The starting design is a 71-residue helical minibinder that lays its third and fourth helices against phosphoribosyl-ATP pyrophosphatase from Burkholderiales. All structures and outcomes here come from computation, and no affinity has been measured.

Target sequence: MTHDSLSPVAAPAVHSGDALARLAAVIESRKPANGGDADKSYVARLLHKGPDAFLKKIGEEATEVVMAAKDVDHGADASKLVYEVADLWFHSMIALAHYGLAPADVVAELERREGTSGIEEKALRKSLQRAAEEAQP

Starting design: GLFDMLDELERNAPSMSPEELDAFFYRLRDEYREEYGNDEDIFDKVMTRLFFIFFGINVGQADRAYRILQQ

Co-folded model of the target and the binder:
């Protein structure tokens, strides 16, 4: 049995995050401002075409995700759904890059929402604790 | 057909030499033109798929395929 030193089973989430960061870096490097060449790179071509092109792709890929899910309900391989979601993410990441953003900004927004809920819960617990302490002599 | 060829490439690309890849890309171009002409939606689907096939191997090969399919 050989061990894959590049893919330890104990940390699959690290591999997923690394892939999104690498994809974002490739997309960033292909922007016109960074020397991306539409004649040499398909990603650069998408970025040079401008937002109408890749924004329309987002809508199209969303529809294909829905269709893939229905196909899986009717017996298609679940990998079909994974491929369509990846296409949706890819075009969404191109849109983010065009507007000066990256997947990390989306993650930060999600963490903000999670942290805001935690802060509100902690504040409520502290208020209840003070009320309990004030009721006890 | 074209998408069967992409399935084959996805399975075999990690073990293919640059010379084998070039030959495959020329065949892929010919199949794309024969089967779909210059359909831009199909081109975009093919290029997106090629980008992901090579993303974890060598992104330069996706660029190479892009240049070949435009010839």

On helix 3, the binder's T48, F51, F52 and F55 cover a largely hydrophobic patch around target L23, V26, V43 and F90. The binder's F43, D44 and M47 gather around target Y42. From helix 4, D63 forms a salt bridge with target R30, while Y66 and R67 lie along the target loop from A38 to S41.

The first mutant combines K45Q, M47R and R67E, and it is predicted to bind far worse than the start. It cannot be placed reliably on the target, so only the old contacts offer clues. Binder K45 pairs with target E64, M47 rests against target Y42, and R67 lies beside target K40. All three positions change charge, and any could contribute.

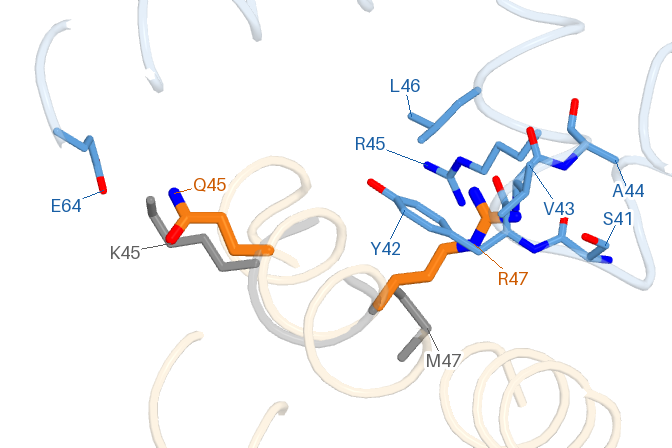
K45Q and M47R, overlaid on the earlier pose near target Y42, R45 and E64, with old side chains gray, new ones orange and target residues blue. Dashes in these pictures mark polar contacts in a single prediction; the text goes by what most predictions agree on, which may be fewer bonds.

With R67Q alone, predicted affinity is higher than for the start. The glutamine keeps the contact with target K40 and adds a hydrogen bond to its backbone. A neutral amide plausibly suits this spot better than a positive charge beside a lysine. Elsewhere, binder D41 gains a salt bridge with target K56. R67Q is carried forward.

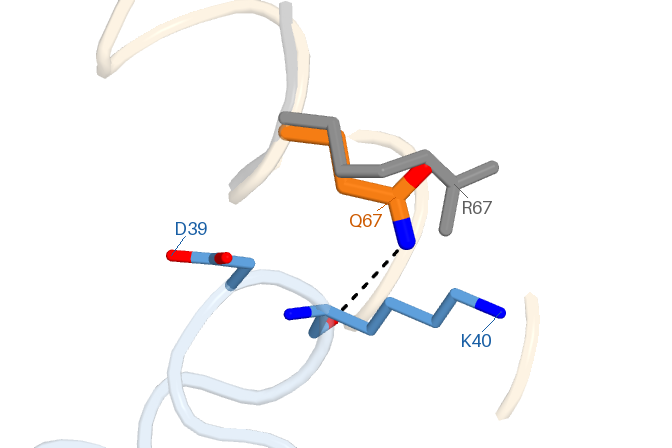
R67Q beside target D39 and K40.

The mutant T48D, V59E, Q67R scores below the best design so far. Binder position 48 trades its contact with target F90 for hydrogen bonds to Y42 and H91, but its new carboxylate sits near target E61 and D87, where repulsion may outweigh those bonds. Binder E59 only grazes target V26, and restoring R67 gives up the backbone hydrogen bond.

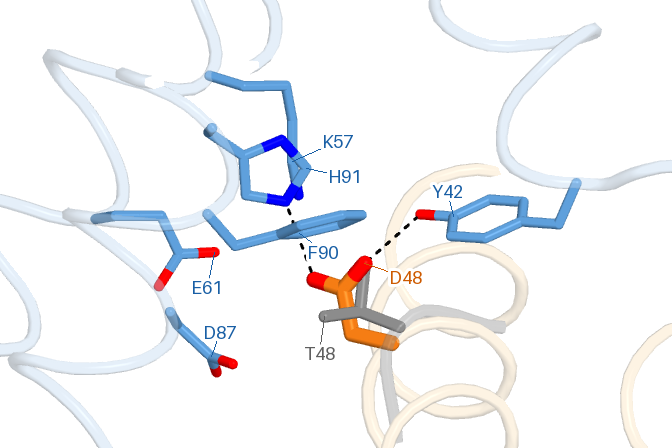
T48D among target Y42, E61, D87, F90 and H91.

Y26E leaves predicted affinity about the same. Neither side chain at this helix 2 position keeps in touch with the target, which probably explains the indifference. The binder retains Y26.

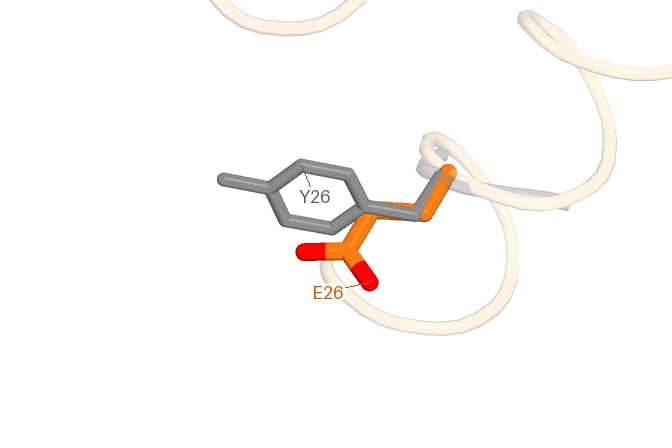
Y26E, with no target residue near enough to draw.

Together, D44E, R49G and D63E give a mutant predicted to bind worse. Binder E44 forms a salt bridge with target K57, but loses the hydrogen bond to Y42 and approaches the like charge of target E60. Glycine at 49 gives up the hydrogen bond to target Y83 and may also loosen helix 3. Binder E63 keeps the aspartate's partners.

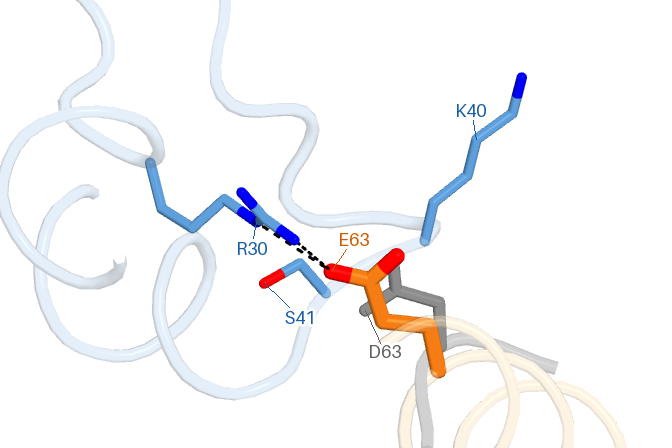
D63E with target R30, K40 and S41.

Predicted affinity is far lower for D44E, F51E and Y66W, and no dependable model of the complex emerges. In the best design so far, F51 nestles among target L23, V26, V43 and F90, where burying a charge would probably be costly. The hydrogen bonds from binder D44 to target Y42 and from Y66 to the target's A38 backbone are also at risk.

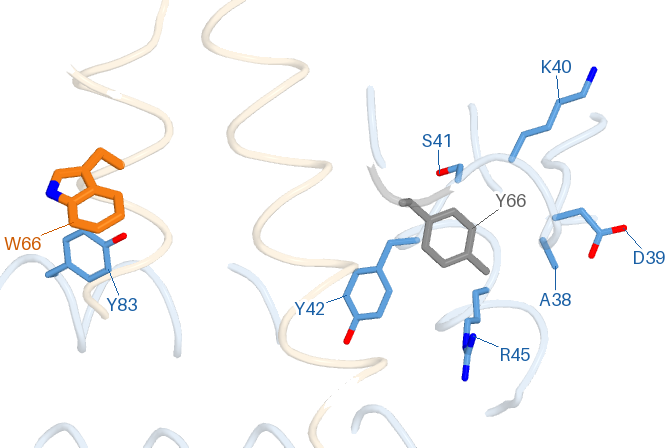
Y66W, overlaid on the earlier pose beside the target loop from A38 to S41.

F43A, M47F and F55I together score far below the best design so far. Alanine at 43 no longer reaches target Y42 and R45, although F47 still meets Y42. Binder I55 stays against target L23 and exchanges R22 for V26. Losing the aromatic surface at 43 is a plausible cause, though these mutations cannot be separated.

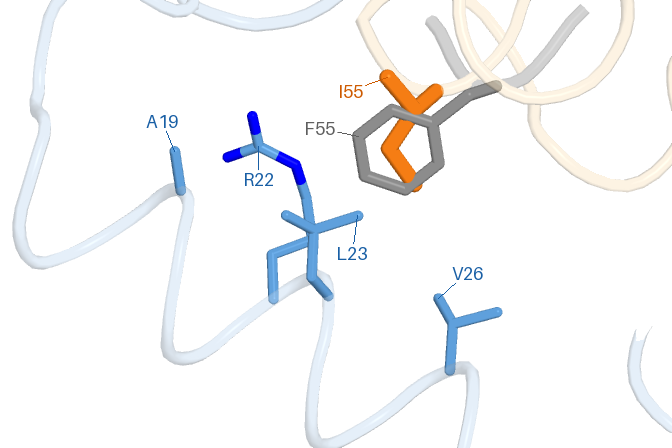
F55I near target A19, R22, L23 and V26.

The mutant carrying E40K, F52I and Q70R is predicted to bind far worse, and its placement is uncertain. Before mutation, binder F52 covers target L23 and F90, Q70 hydrogen bonds to the backbone of target D39, and E40 has no regular partner. Isoleucine may fill the patch less well, and added positive charge may be unwelcome near target K40 and R45.

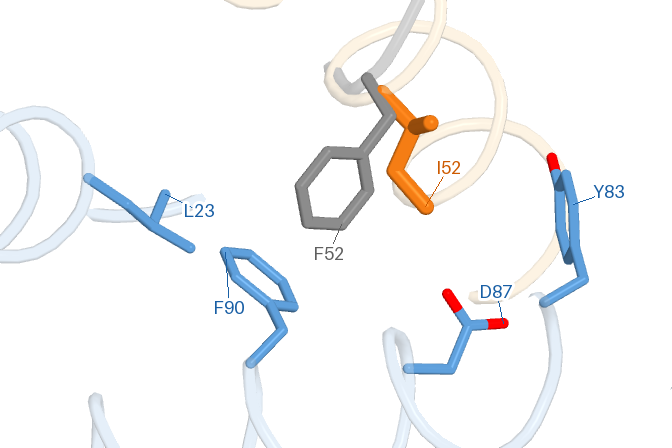
F52I, overlaid on the earlier pose near target L23, Y83, D87 and F90.

For D41S, K45Q and M47Y, predicted affinity is much lower. The salt bridges from binder D41 to target K56 and from binder K45 to target E64 disappear, as does the hydrogen bond from R49 to target Y83. Binder Y47 still leans on target Y42. The lost pairings may cost more than is saved by removing D41 from beside target E60.

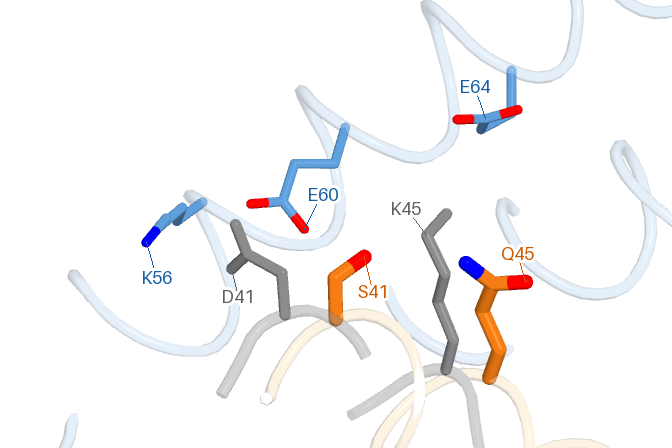
D41S and K45Q with target K56, E60 and E64.

On its own, F51W scores below the best design so far. Tryptophan touches the same target residues as phenylalanine, namely L23, V26, V43 and F90, so its contacts do not explain the drop. The larger ring may crowd the pocket and nudge the helices, consistent with binder D63 losing touch with target K40.

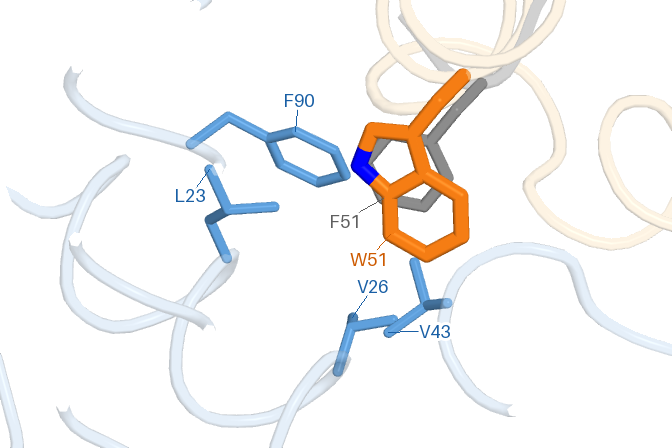
F51W among target L23, V26, V43 and F90.

Combining D44A, M47S and F51I makes predicted binding far worse. Alanine cannot supply the side-chain hydrogen bond to target Y42, and serine offers that ring less surface than methionine. Binder I51 keeps target F90 but leaves L23, V26 and V43 for Y42. The whole binder shifts, suggesting that trimming these side chains together unseats helix 3.

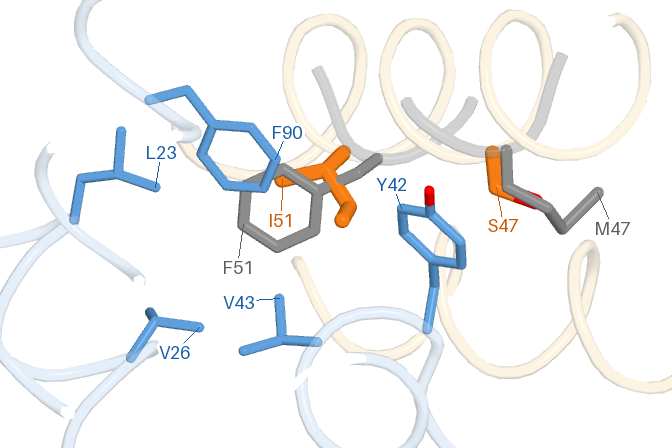
F51I and M47S with target L23, V26, Y42, V43 and F90.

The D44G, M47L, F52Q mutant scores far below the best design so far. Glycine loses the hydrogen bond to target Y42 and the contact with K57, while L47 remains against Y42. Binder Q52 hydrogen bonds to the backbone of target A86 but gives up L23 and F90. That polar bond is probably poor compensation for lost hydrophobic burial.

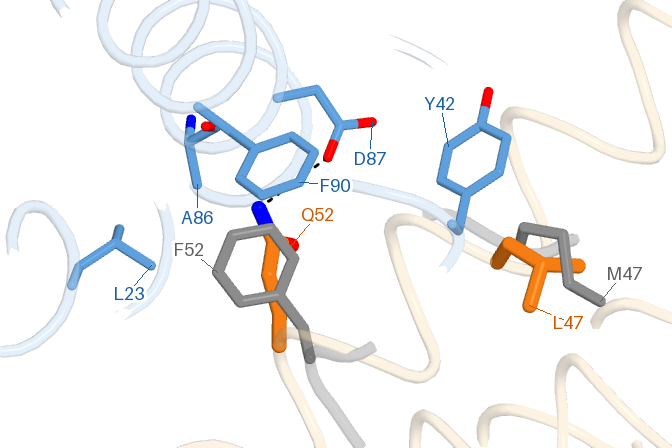
F52Q and M47L near target L23, Y42, A86 and F90.

With G1S, F51V and V59A, the binder is predicted to bind better. Position 1 has no lasting target contact either way. Binder V51 keeps target V43 and F90 while releasing L23 and V26, and A59 still touches V26. Meanwhile, binder F52 reaches target A86 and D87, and F55 reaches target A19, although the D41 salt bridge and R49 hydrogen bond are lost. The smaller side chains may let the neighbouring rings settle closer. All three mutations are carried forward.

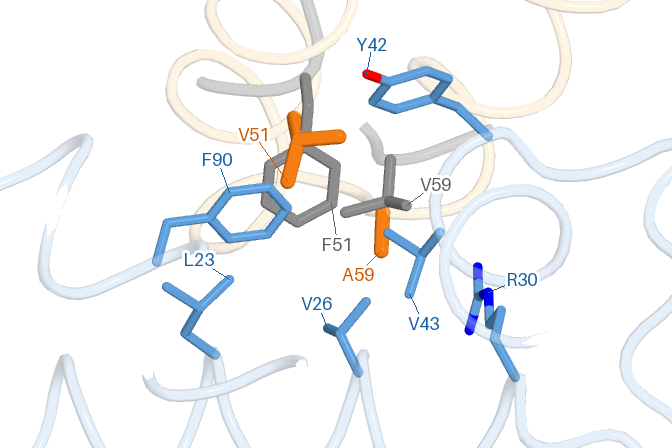
F51V and V59A with target L23, V26, V43 and F90.

E40Y, M47Q and D63E bring predicted affinity far below that of the new best design so far, and yield no trustworthy pose. The mutations remove the charge with which binder E40 now pairs with target R45, put a polar amide in place of the methionine beside target Y42, and lengthen the acid linking target R30 and S41. Which matters most is unresolved.

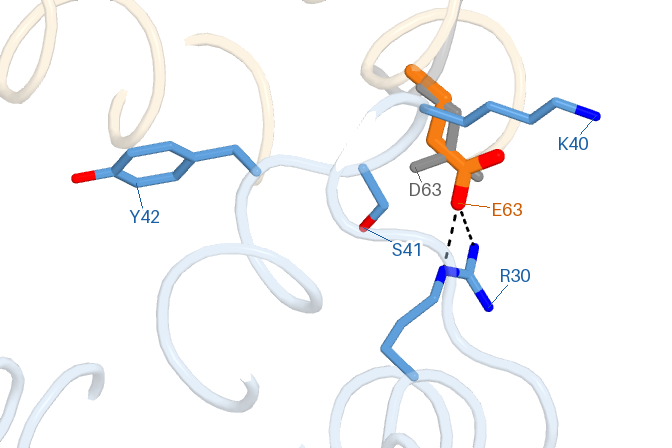
D63E near target R30, K40, S41 and Y42.

The mutant A23E, G60D, Q61L scores above the best design so far. Where glycine only brushes target R30, binder D60 forms a salt bridge, joining D63 at that arginine. D63 also regains contact with target K40. The added charge pair is the likeliest explanation, but E23 and L61, which do not engage the target, could act through the binder's fold. All three are kept.

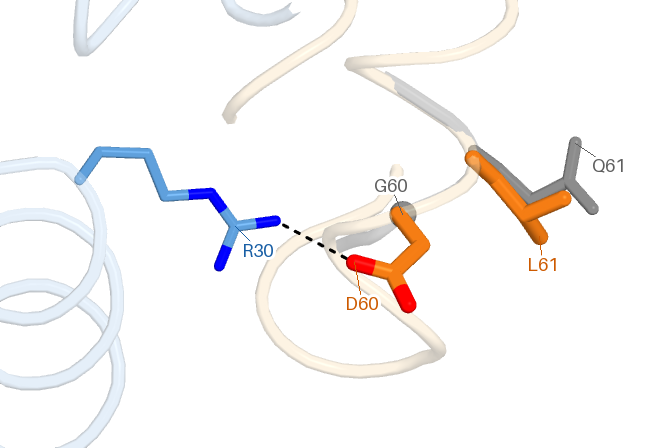
G60D and Q61L beside target R30.

D44E, T48V and A59D together lower predicted affinity. Binder E44 retains the salt bridge with target K57 but again loses the hydrogen bond to Y42, suggesting that the shorter acid fits better. V48 still meets target F90, though binder V51 no longer does. D59 gains a backbone hydrogen bond with target R30 while placing a charge against the hydrophobic target V26.

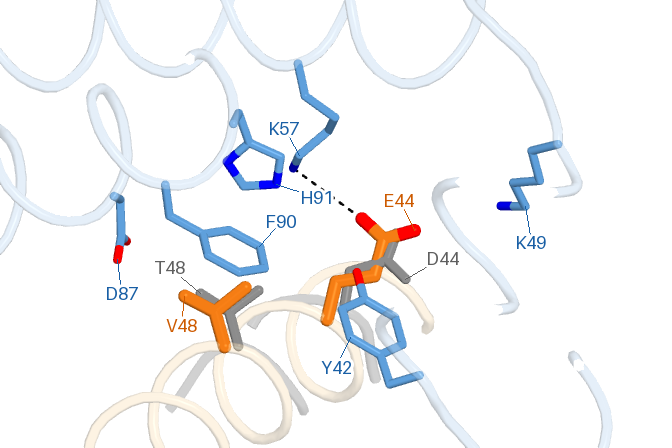
D44E and T48V with target Y42, K57 and F90.

The best design overall carries G1S, A23E, F51V, V59A, G60D, Q61L and R67Q. It is predicted to bind far better than the start, with a confidently modelled interface.

Final design: SLFDMLDELERNAPSMSPEELDEFFYRLRDEYREEYGNDEDIFDKVMTRLVFIFFGINADLADRAYQILQQ

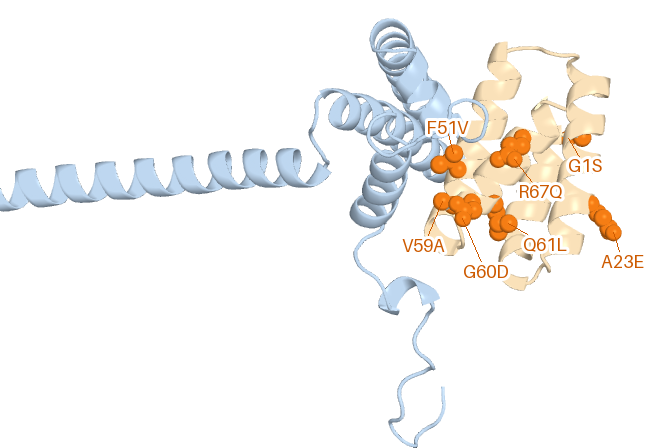
The final complex, with the target pale blue, the binder pale orange and side chains that differ from the start as orange spheres.

The predictions favor a binder that covers this target's hydrophobic patch with phenylalanines at 52 and 55, threonine at 48, and compact nonpolar side chains at 51 and 59, here valine and alanine introduced together. Around target Y42, they favor keeping F43, D44 and M47: every mutant altering these scores lower, though none changes one alone. On helix 4, they favor aspartates at 60 and 63 facing target R30, with Y66 and a neutral Q67 hydrogen bonding to the target's loop backbone.

The clearest thing to avoid is the extra bulk of tryptophan at 51. Less directly, the combined mutants argue against acids at 48, 51 or 59, against losing the ring at 52, and against shrinking several central side chains of helix 3 at once.